Nanobody mutants against an HTH hxlR-type domain-containing protein

The target was an HTH hxlR-type domain-containing protein from Pseudomonadota: MKDDLAAHCPIARSLLCVGDSWSILILRDAFLGLTRFDQFRKSLGIAPTMLTSRLATLTEEGLLEKRRYMERPPRDEYVLTPAGQDFLPVLIMLNAWGTKHRAGGDLTRYVDTETGKSIVPIAVDLETGARIGTRPIRTIDGKSGVAFAPPRADVLS

The starting nanobody, numbered sequentially rather than by an antibody scheme, was: QVQLQESGGGLVQAGGSLRLSCAASGRTISELSVGWFRQAPGKEREFVAAVESIRGSTYYADSVKGRFTISRDNAKNTVFLQMNSLKPEDTAVYYCAGGYGLILQIPPEYYSYWGKGTQVTVSS

In silico complex, binder last:
């Protein structure tokens, strides 16, 4: 990802961390309790060099941290950081979107442990309490703070 | 080095109660989701109860729901399993297991650390 794309776009910054299918699946498995290279490899069927690269990226970006759990022999595990833990609602919403728009077969459900029922997530705006999509939404350009046309050099013809 | 140690097992008459303890060292228990598993002779290890690390959500196997209560005491770095109304079929070695999962799991492979177990024997 080019630095200038991520400079003003939080979505682009997020994709530096999770912009491939393996990284999100690794985080899913970490939420389930997997922490070790061989556990991720067996669960995902991912090539070892690919898994090494994705774990390194997730660690470098601060979503996982590498911890020593055994000294003899030295063995490490990858544990969710607070930033990584905060991805859980994003994962649950992605699952819900996929269940609705990529339906078929017996699909994984996330269940509230006290009610026994599948979680049905919705997105709301904290300030208004309104479901996202039911009130008008506009963007403000992070580069300028106002609604500008593309930079004049880009629009001069 | 993370270690889990169970205690509180023993012999008890049916209908009685026991409290199992799982003390952690090398990690703060509040970092871990903690599960209790049990294994009777000739049977596979089965899930009993778990408590999630961050929010403290609990989950119980149907066979123990209403009789067993899992709880966490961060000051003592310990998780407890209060076992009431014990039945002979509760006889087993009870294992404490710890993991980093935030979505509670029944299969034992989702738990990274295991104690050595404590025997519970319930006589009729």
């Amino acid at each position: 990802m080019k630095d200038d794309l991520a400079a003003h776009c939080p979505i682009a910054r997020s994709l530096l961390c999770v912009g491939d299918s393996w990284s999100i699946l690794i985080l899913r498995d970490a939420f389930l309790g997997l922490t070790r290279f061989d556990q991720f490899r067996k669960s995902l069927g991912i090539a070892p060099t690919m898994l090494t690269s994705r774990l390194a990226t997730l660690t470098e970006e601060g979503l996982l941290e590498k911890r020593r759990y055994m000294e003899r022999p030295p063995r490490d595990e990858y544990v969710l950081t607070p930033a990584g833990q905060d991805f859980l609602p994003v994962l649950i919403m992605l699952n819900a979107w996929g269940t609705k728009h990529r339906a078929g077969g017996d699909l994984t459900r996330y269940v509230d442990t006290e009610t026994g029922k599948s979680i049905v997530p919705i997105a709301v705006d904290l300030e208004t309490g309104a479901r996202i999509g039911t009130r008008p939404i506009r963007t403000i350009d992070g580069k300028s703070g106002v609604a500008f046309a593309p930079p004049r050099a880009d629009v001069l013809s | 080095q993370v270690q889990l140690q169970e205690s509180g097992g023993g012999l008890v008459q049916a209908g009685g109660s026991l409290r199992l303890s799982c003390a952690a060292s090398g990690r703060t228990i509040s970092e871990l989701s903690v599960g209790w598993f049990r294994q009777a002779p000739g049977k596979e290890r089965e899930f009993v109860a778990a408590v999630e690390s961050i929010r403290g959500s609990t989950y119980y196997a149907d066979s123990v729901k209403g009789r067993f209560t899992i709880s966490r005491d961060n000051a003592k770095n310990t998780v407890f399993l209060q076992m009431n109304s014990l039945k002979p079929e509760d006889t087993a070695v009870y294992y404490c297991a710890g993991g980093y999962g935030l979505i509670l799991q029944i299969p034992p492979e989702y738990y990274s650390y295991w104690g050595k177990g404590t025997q519970v024997t319930v006589s009729s």

All structures and outcomes here were predicted by a model, and none was checked by experiment.

The first mutant changed the binder's CDR3, with L to A at position 102 and E to D at position 109. Predicted binding was greatly reduced, and the starting design remained the incumbent, the best design so far. L102 had rested against target F31 and Q85 and formed a backbone hydrogen bond with F31, while E109 only grazed target L34 and Q39. The mutant could not be placed reliably. Losing leucine's hydrophobic bulk was a plausible cause, but the mutations were not separated.

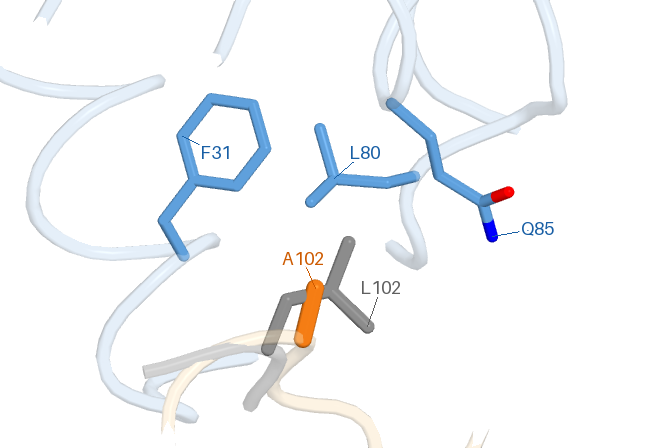
L to A at position 102, laid onto the earlier pose near target F31, L80 and Q85, with the old side chain gray, the new one orange and target residues blue. Throughout, dashed lines are the polar contacts of just the one model drawn; the discussion ignores those that don't recur across predictions.

S to N at position 112, in CDR3, improved predicted binding. The serine had made a backbone hydrogen bond with target R36. The asparagine instead lay against R36 and hydrogen-bonded to target T35 and Q39. Its longer side chain ends in an amide that can both donate and accept hydrogen bonds, which probably suited this polar patch. The mutant became the incumbent.

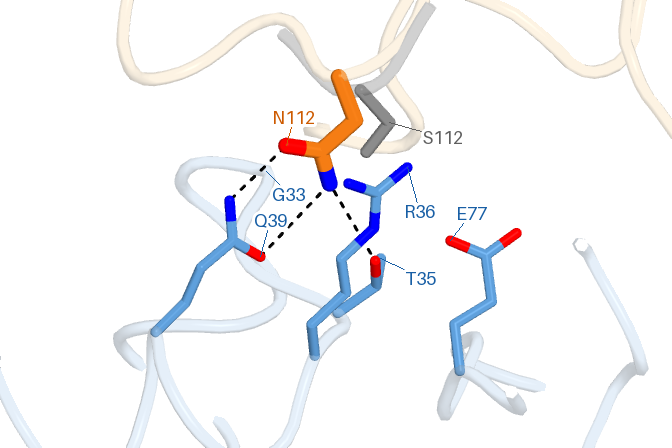
S to N at position 112, with target G33, T35, R36, Q39 and E77.

The next mutant combined T to P at position 28, in CDR1, with I to V at position 106, in CDR3, and gave a predicted gain. Neither position touched the target consistently before or after, so the contacts offered no explanation. Proline restricts the backbone and might have steadied CDR1, but neither mutation could be credited individually. Both were carried forward.

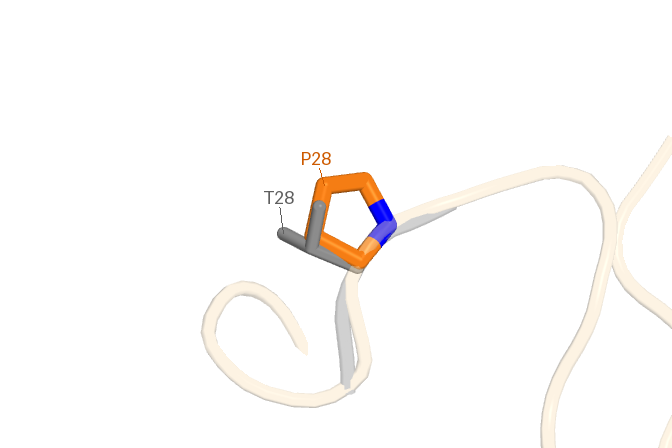
T to P at position 28, with no target residue close enough to draw.

R to E at position 27 together with G to H at position 101 was predicted to diminish binding sharply. In CDR1, R27 had lain against target R67 despite their like charges. In CDR3, G101 had skimmed target A30, F31, L32 and G33. No dependable model of the complex emerged. A histidine ring may have been too large for the space beside the glycine, though the charge reversal could also have contributed. Both mutations were dropped.

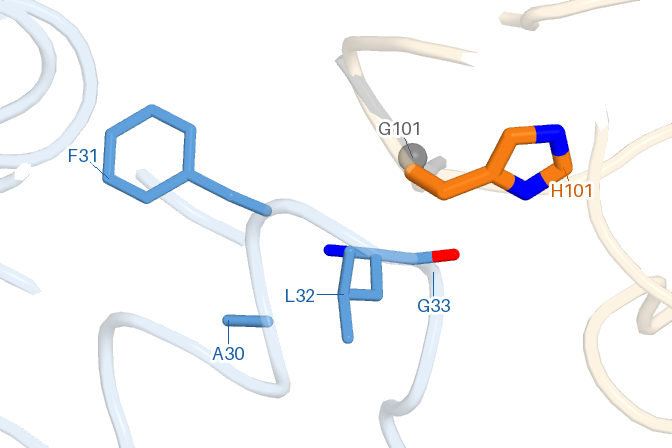
G to H at position 101, laid onto the earlier pose near target A30, F31, L32 and G33.

With Y to F at position 59, in CDR2, and Y to W at position 110, in CDR3, predicted binding was much weaker. Both new rings kept the old partners, target T113 for F59 and target L32 and L34 for W110. Elsewhere, binder T58 lost its backbone hydrogen bond to target T113, and binder N112 lost its contact with target R36 and its bond to Q39. The altered rings may have shifted the binder slightly, and the incumbent stayed.

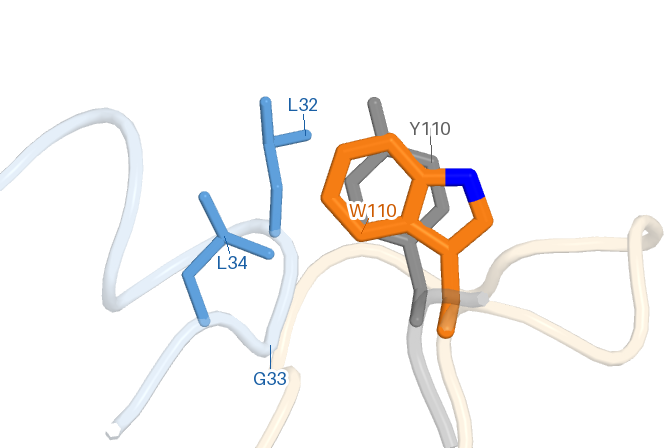
Y to W at position 110, with target L32, G33 and L34.

E to K at position 109 left predicted binding essentially unchanged. The glutamate had brushed target Q39, and the lysine brushed both Q39 and L34. Such glancing contact suggested a position at the rim of the interface, where either charge could be tolerated. The mutation was not adopted.

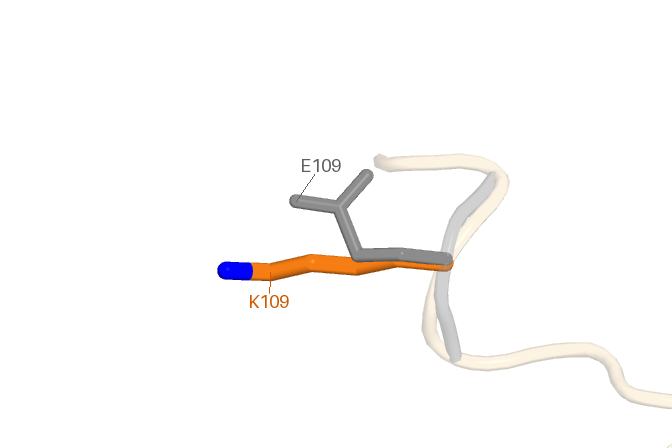
E to K at position 109, with no target residue near enough to show.

L to Y at position 102 was predicted to impair binding. The tyrosine kept leucine's backbone bond to target F31 and its contacts with F31 and Q85, and it also reached target L80 and hydrogen-bonded to Q85. However, binder T58 and Y59 both lost hold of target T113. Accommodating the larger ring may have cost more in CDR2 than it gained locally. Leucine was retained.

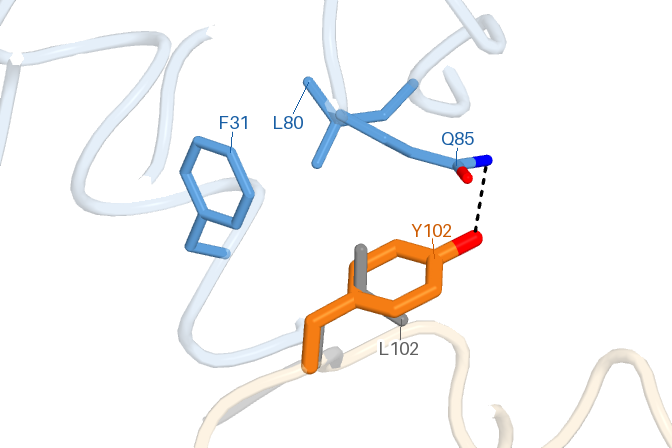
L to Y at position 102, with target F31, L80 and Q85.

Two CDR3 mutations, Q to M at position 105 and Y to L at position 110, produced a large predicted loss. Q105 had leaned on target L32, whereas M105 found no lasting partner. Binder L110 still met target L32 but lacked the tyrosine's contact with L34. Binder L104 gained contact with target L32 and N112 bonded to target E77, but the binder's T58, L102 and N112 lost interactions with target T113, Q85 and R36, respectively. The loop appeared to have settled differently, and the pair was discarded.

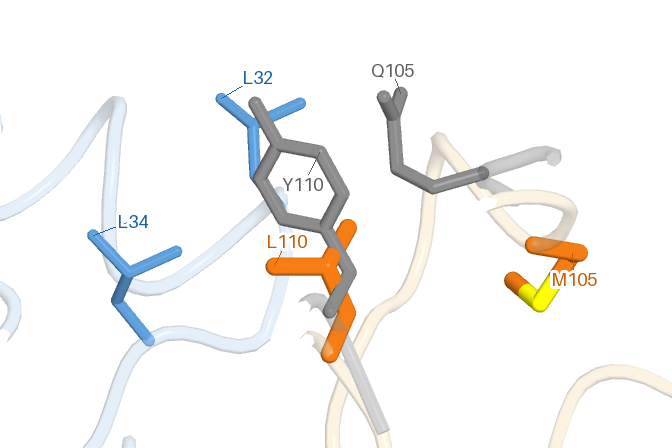
Y to L at position 110 and Q to M at position 105, with target L32 and L34.

Pairing R to E at position 27 with I to M at position 103, in CDR3, strongly reduced predicted binding. E27 replaced the like-charge pairing with a salt bridge to target R67. I103 had nestled among target F31, L32, L88 and Y110, and methionine kept the backbone bond to F31 but lost L32 and L88. Binder N112 swapped target Q39 for E77, and T58 lost its bond to target T113. Unbranched methionine may have filled the hydrophobic pocket less well, and the new salt bridge did not rescue the mutant. The incumbent was kept.

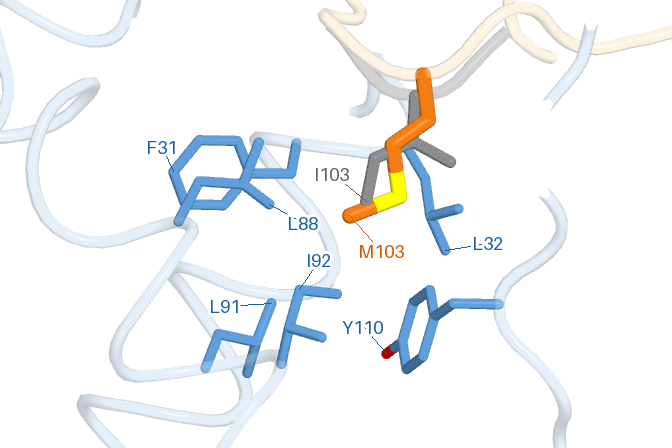
I to M at position 103, with target F31, L32, L88, L91, I92 and Y110.

For Y to K at position 100, in CDR3, the result was a large predicted loss. In the incumbent, this tyrosine lay across target T35 and V79 and hydrogen-bonded to target R67. The lysine mutant had no trustworthy placement and was set aside. Lysine lacks the flat ring and would bring a positive charge near R67, either of which could have hurt.

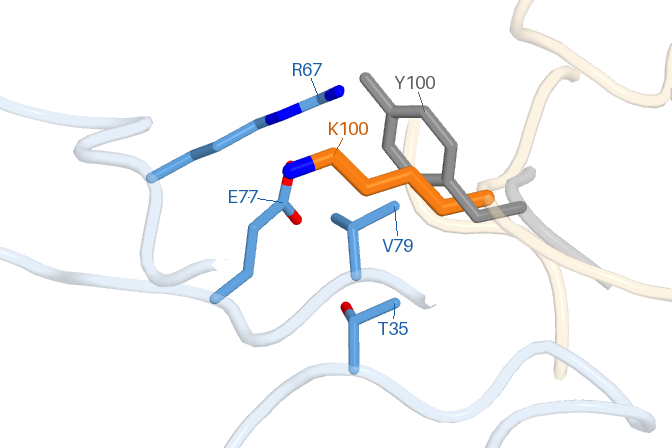
Y to K at position 100, laid onto the earlier pose near target T35, R67, E77 and V79.

L to R at position 102 plus I to L at position 103 made predicted binding far weaker. The original residues both formed backbone hydrogen bonds with target F31 and covered the hydrophobic surface around it. The mutant's position on the target was uncertain, so its contacts could not be read. A charge beside F31 or altered branching in the pocket could have been responsible. Neither mutation was kept.

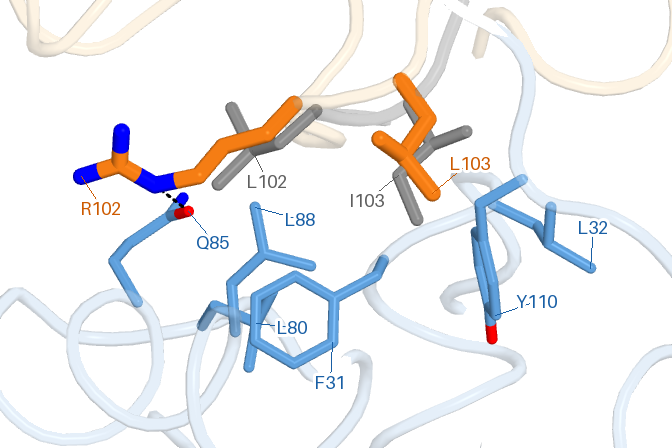
I to L at position 103 and L to R at position 102, with target F31, L32, L80, Q85, L88 and Y110.

When I to L at position 103 was combined with Y to H at position 110, predicted binding was greatly reduced. L103 preserved all of isoleucine's contacts. Binder H110 stayed against target L34 but exchanged hydrophobic contact with L32 for a hydrogen bond to its backbone. Binder N112 let go of target R36 and Q39 and bonded to E77, while T58 lost target T113. The smaller, more polar ring may have covered the leucines poorly, although L103 could not be cleared. The incumbent stood.

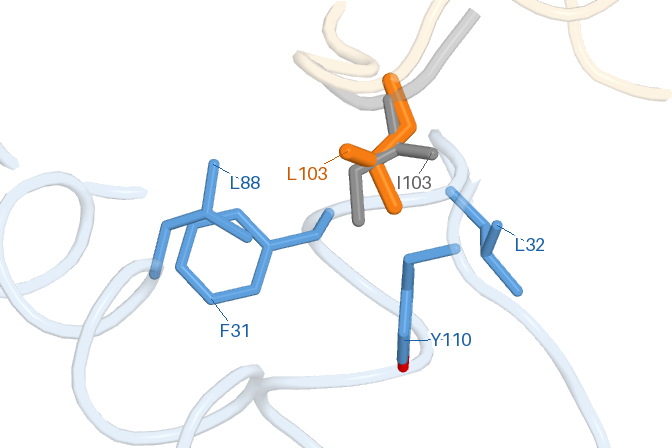
I to L at position 103, with target F31, L32, L88 and Y110.

After G to A at position 101, predicted binding was about the same. Where glycine had only skimmed the target, alanine sat against target L32. Binder V106 also gained contact with L32, and Y100 and N112 bonded to target E77. In exchange, binder Q105 lost target L32, N112 lost R36, and T58 lost T113. There seemed to be room for a methyl group, with gains and losses roughly cancelling. Glycine was retained.

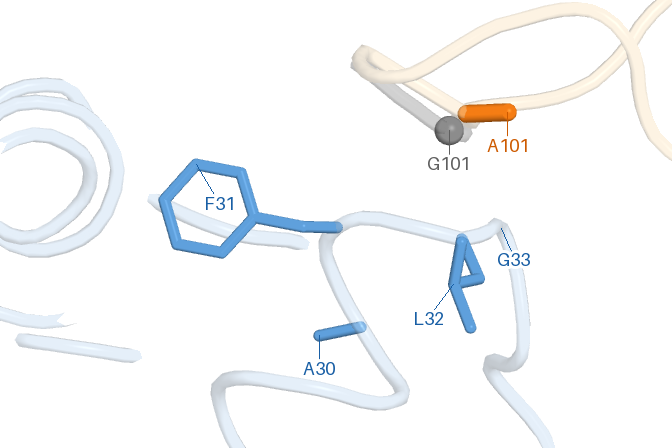
G to A at position 101, with target A30, F31, L32 and G33.

I to M at position 103 alongside N to T at position 112 was predicted to impair binding severely. The incumbent's residues had engaged the pocket beside target F31 and the polar patch of target T35, R36 and Q39. No credible bound arrangement was found. Methionine may again have fitted poorly, and threonine may have been too short to replace asparagine's hydrogen bonds. Both mutations were left behind.

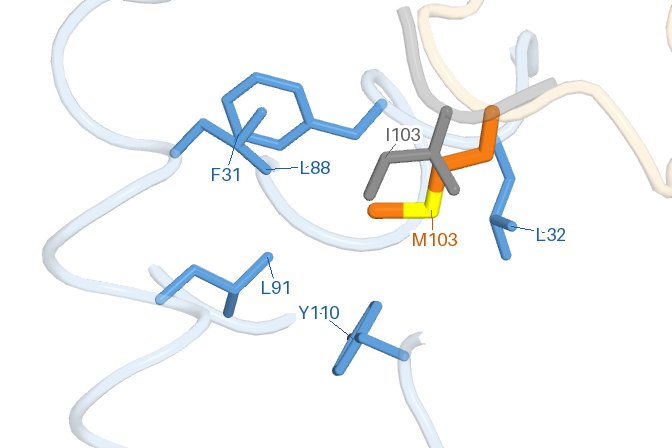
I to M at position 103, with target F31, L32, L88, L91 and Y110.

Y to T at position 100 reduced predicted binding. Threonine still touched target V79 but lacked the contact with T35 and the hydrogen bond to R67. Binder E31 also lost its salt bridge to target R67, and T58 its bond to target T113. New interactions of binder S57, N112 and Y113 with target E114, R36 and E77, respectively, did not compensate. Threonine was probably too short to span the site, and tyrosine stayed.

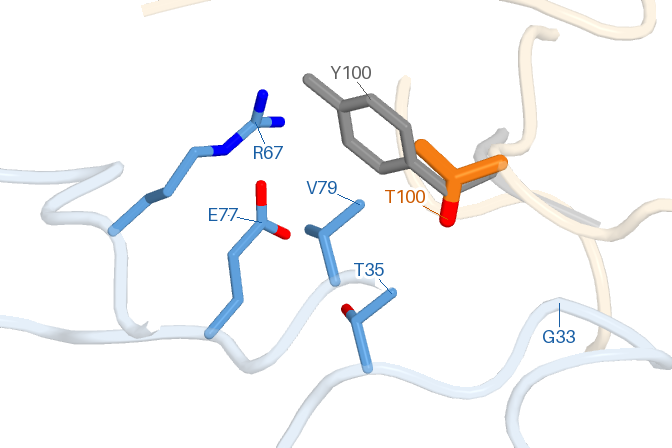
Y to T at position 100, with target G33, T35, R67, E77 and V79.

Y to F at position 100 was predicted to diminish binding greatly. Phenylalanine retains the ring that had covered target T35 and V79 but lacks the hydroxyl for bonding to R67, and the mutant could not be positioned with confidence. Together with lysine and threonine, this suggested that the site needed a hydroxyl at the end of a long, flat side chain. The contacts did not explain why threonine fared less badly. The incumbent remained.

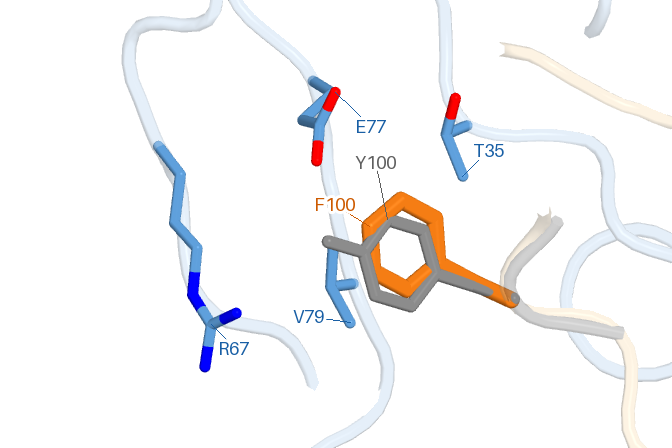
Y to F at position 100, with target T35, R67, E77 and V79.

With L to I at position 102 and Y to R at position 110, predicted binding was much reduced. I102 reproduced leucine's contacts, whereas binder R110 kept target L34 but lost L32. Binder N112 again gave up target R36 and Q39 and bonded to E77. Every replacement of binder Y110 had coincided with N112 losing R36, hinting that the tyrosine helped position the loop, though each had come with a second mutation. The pair was not carried forward.

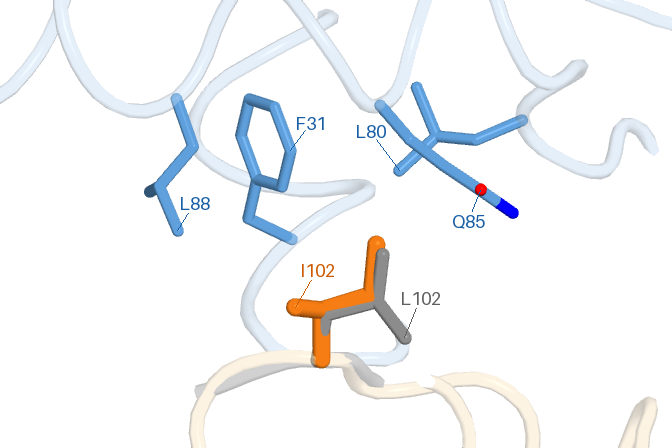
L to I at position 102, with target F31, L80, Q85 and L88.

P to E at position 107 together with E to K at position 109, both in CDR3, was predicted to boost binding. Position 107 had no persistent target contact before or after, and K109 only brushed target L34 and Q39, so the contacts did not account for the gain. Because the lysine alone had been neutral, the benefit probably came from E107 or from the combination, perhaps through the loop's conformation. This mutant became the incumbent.

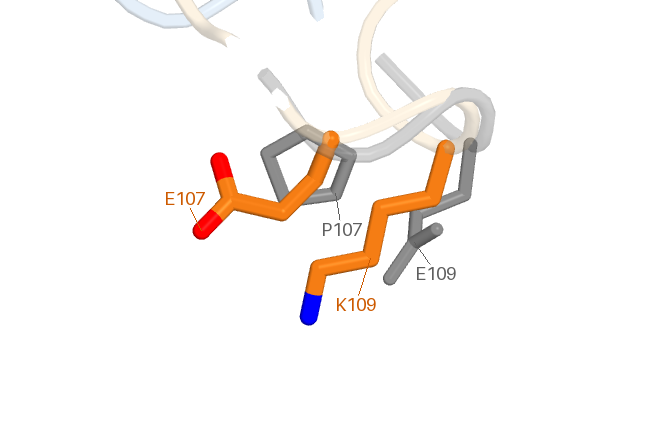
E to K at position 109 and P to E at position 107, with no target residue close enough to draw.

That mutant was the best design overall, with far stronger predicted binding than the start and a confidently modelled interface. It carried P28, V106, E107, K109 and N112: QVQLQESGGGLVQAGGSLRLSCAASGRPISELSVGWFRQAPGKEREFVAAVESIRGSTYYADSVKGRFTISRDNAKNTVFLQMNSLKPEDTAVYYCAGGYGLILQVEPKYYNYWGKGTQVTVSS

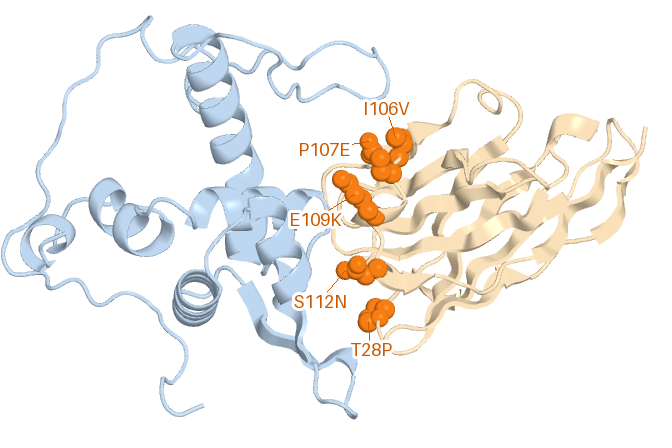
The final complex, with the target pale blue, the binder pale orange and the side chains that differ from the start as orange spheres.

The predictions favored a binder whose CDR3 covered the hydrophobic surface around target F31 and L32. Binder L102 and I103 formed backbone hydrogen bonds with F31, with I103 reaching target L32, L88 and Y110, while binder Y110 covered target L32 and L34 and Q105 rested on L32. Branched hydrophobic residues at 102 and 103 and tyrosine at 110 were preferred, although most of that evidence came from paired mutations. Single mutants gave firmer support to tyrosine at 100, spanning target T35, V79 and R67, and to asparagine at 112, bonding to target T35 and Q39. Around this core, binder E31 paired with target R67, binder Y113 bonded to target E77, and the binder's CDR2 met target T113 through T58 and Y59 and target Q85 through I54.

The predictions argued against replacing binder Y100, even with phenylalanine, against a large ring at 102, and more tentatively against anything bigger than alanine at 101. An added hydrogen bond or salt bridge did not guarantee a predicted gain when other contacts were lost. Apart from N112, the favorable changes lay at positions with little or no target contact and left the core side chains intact.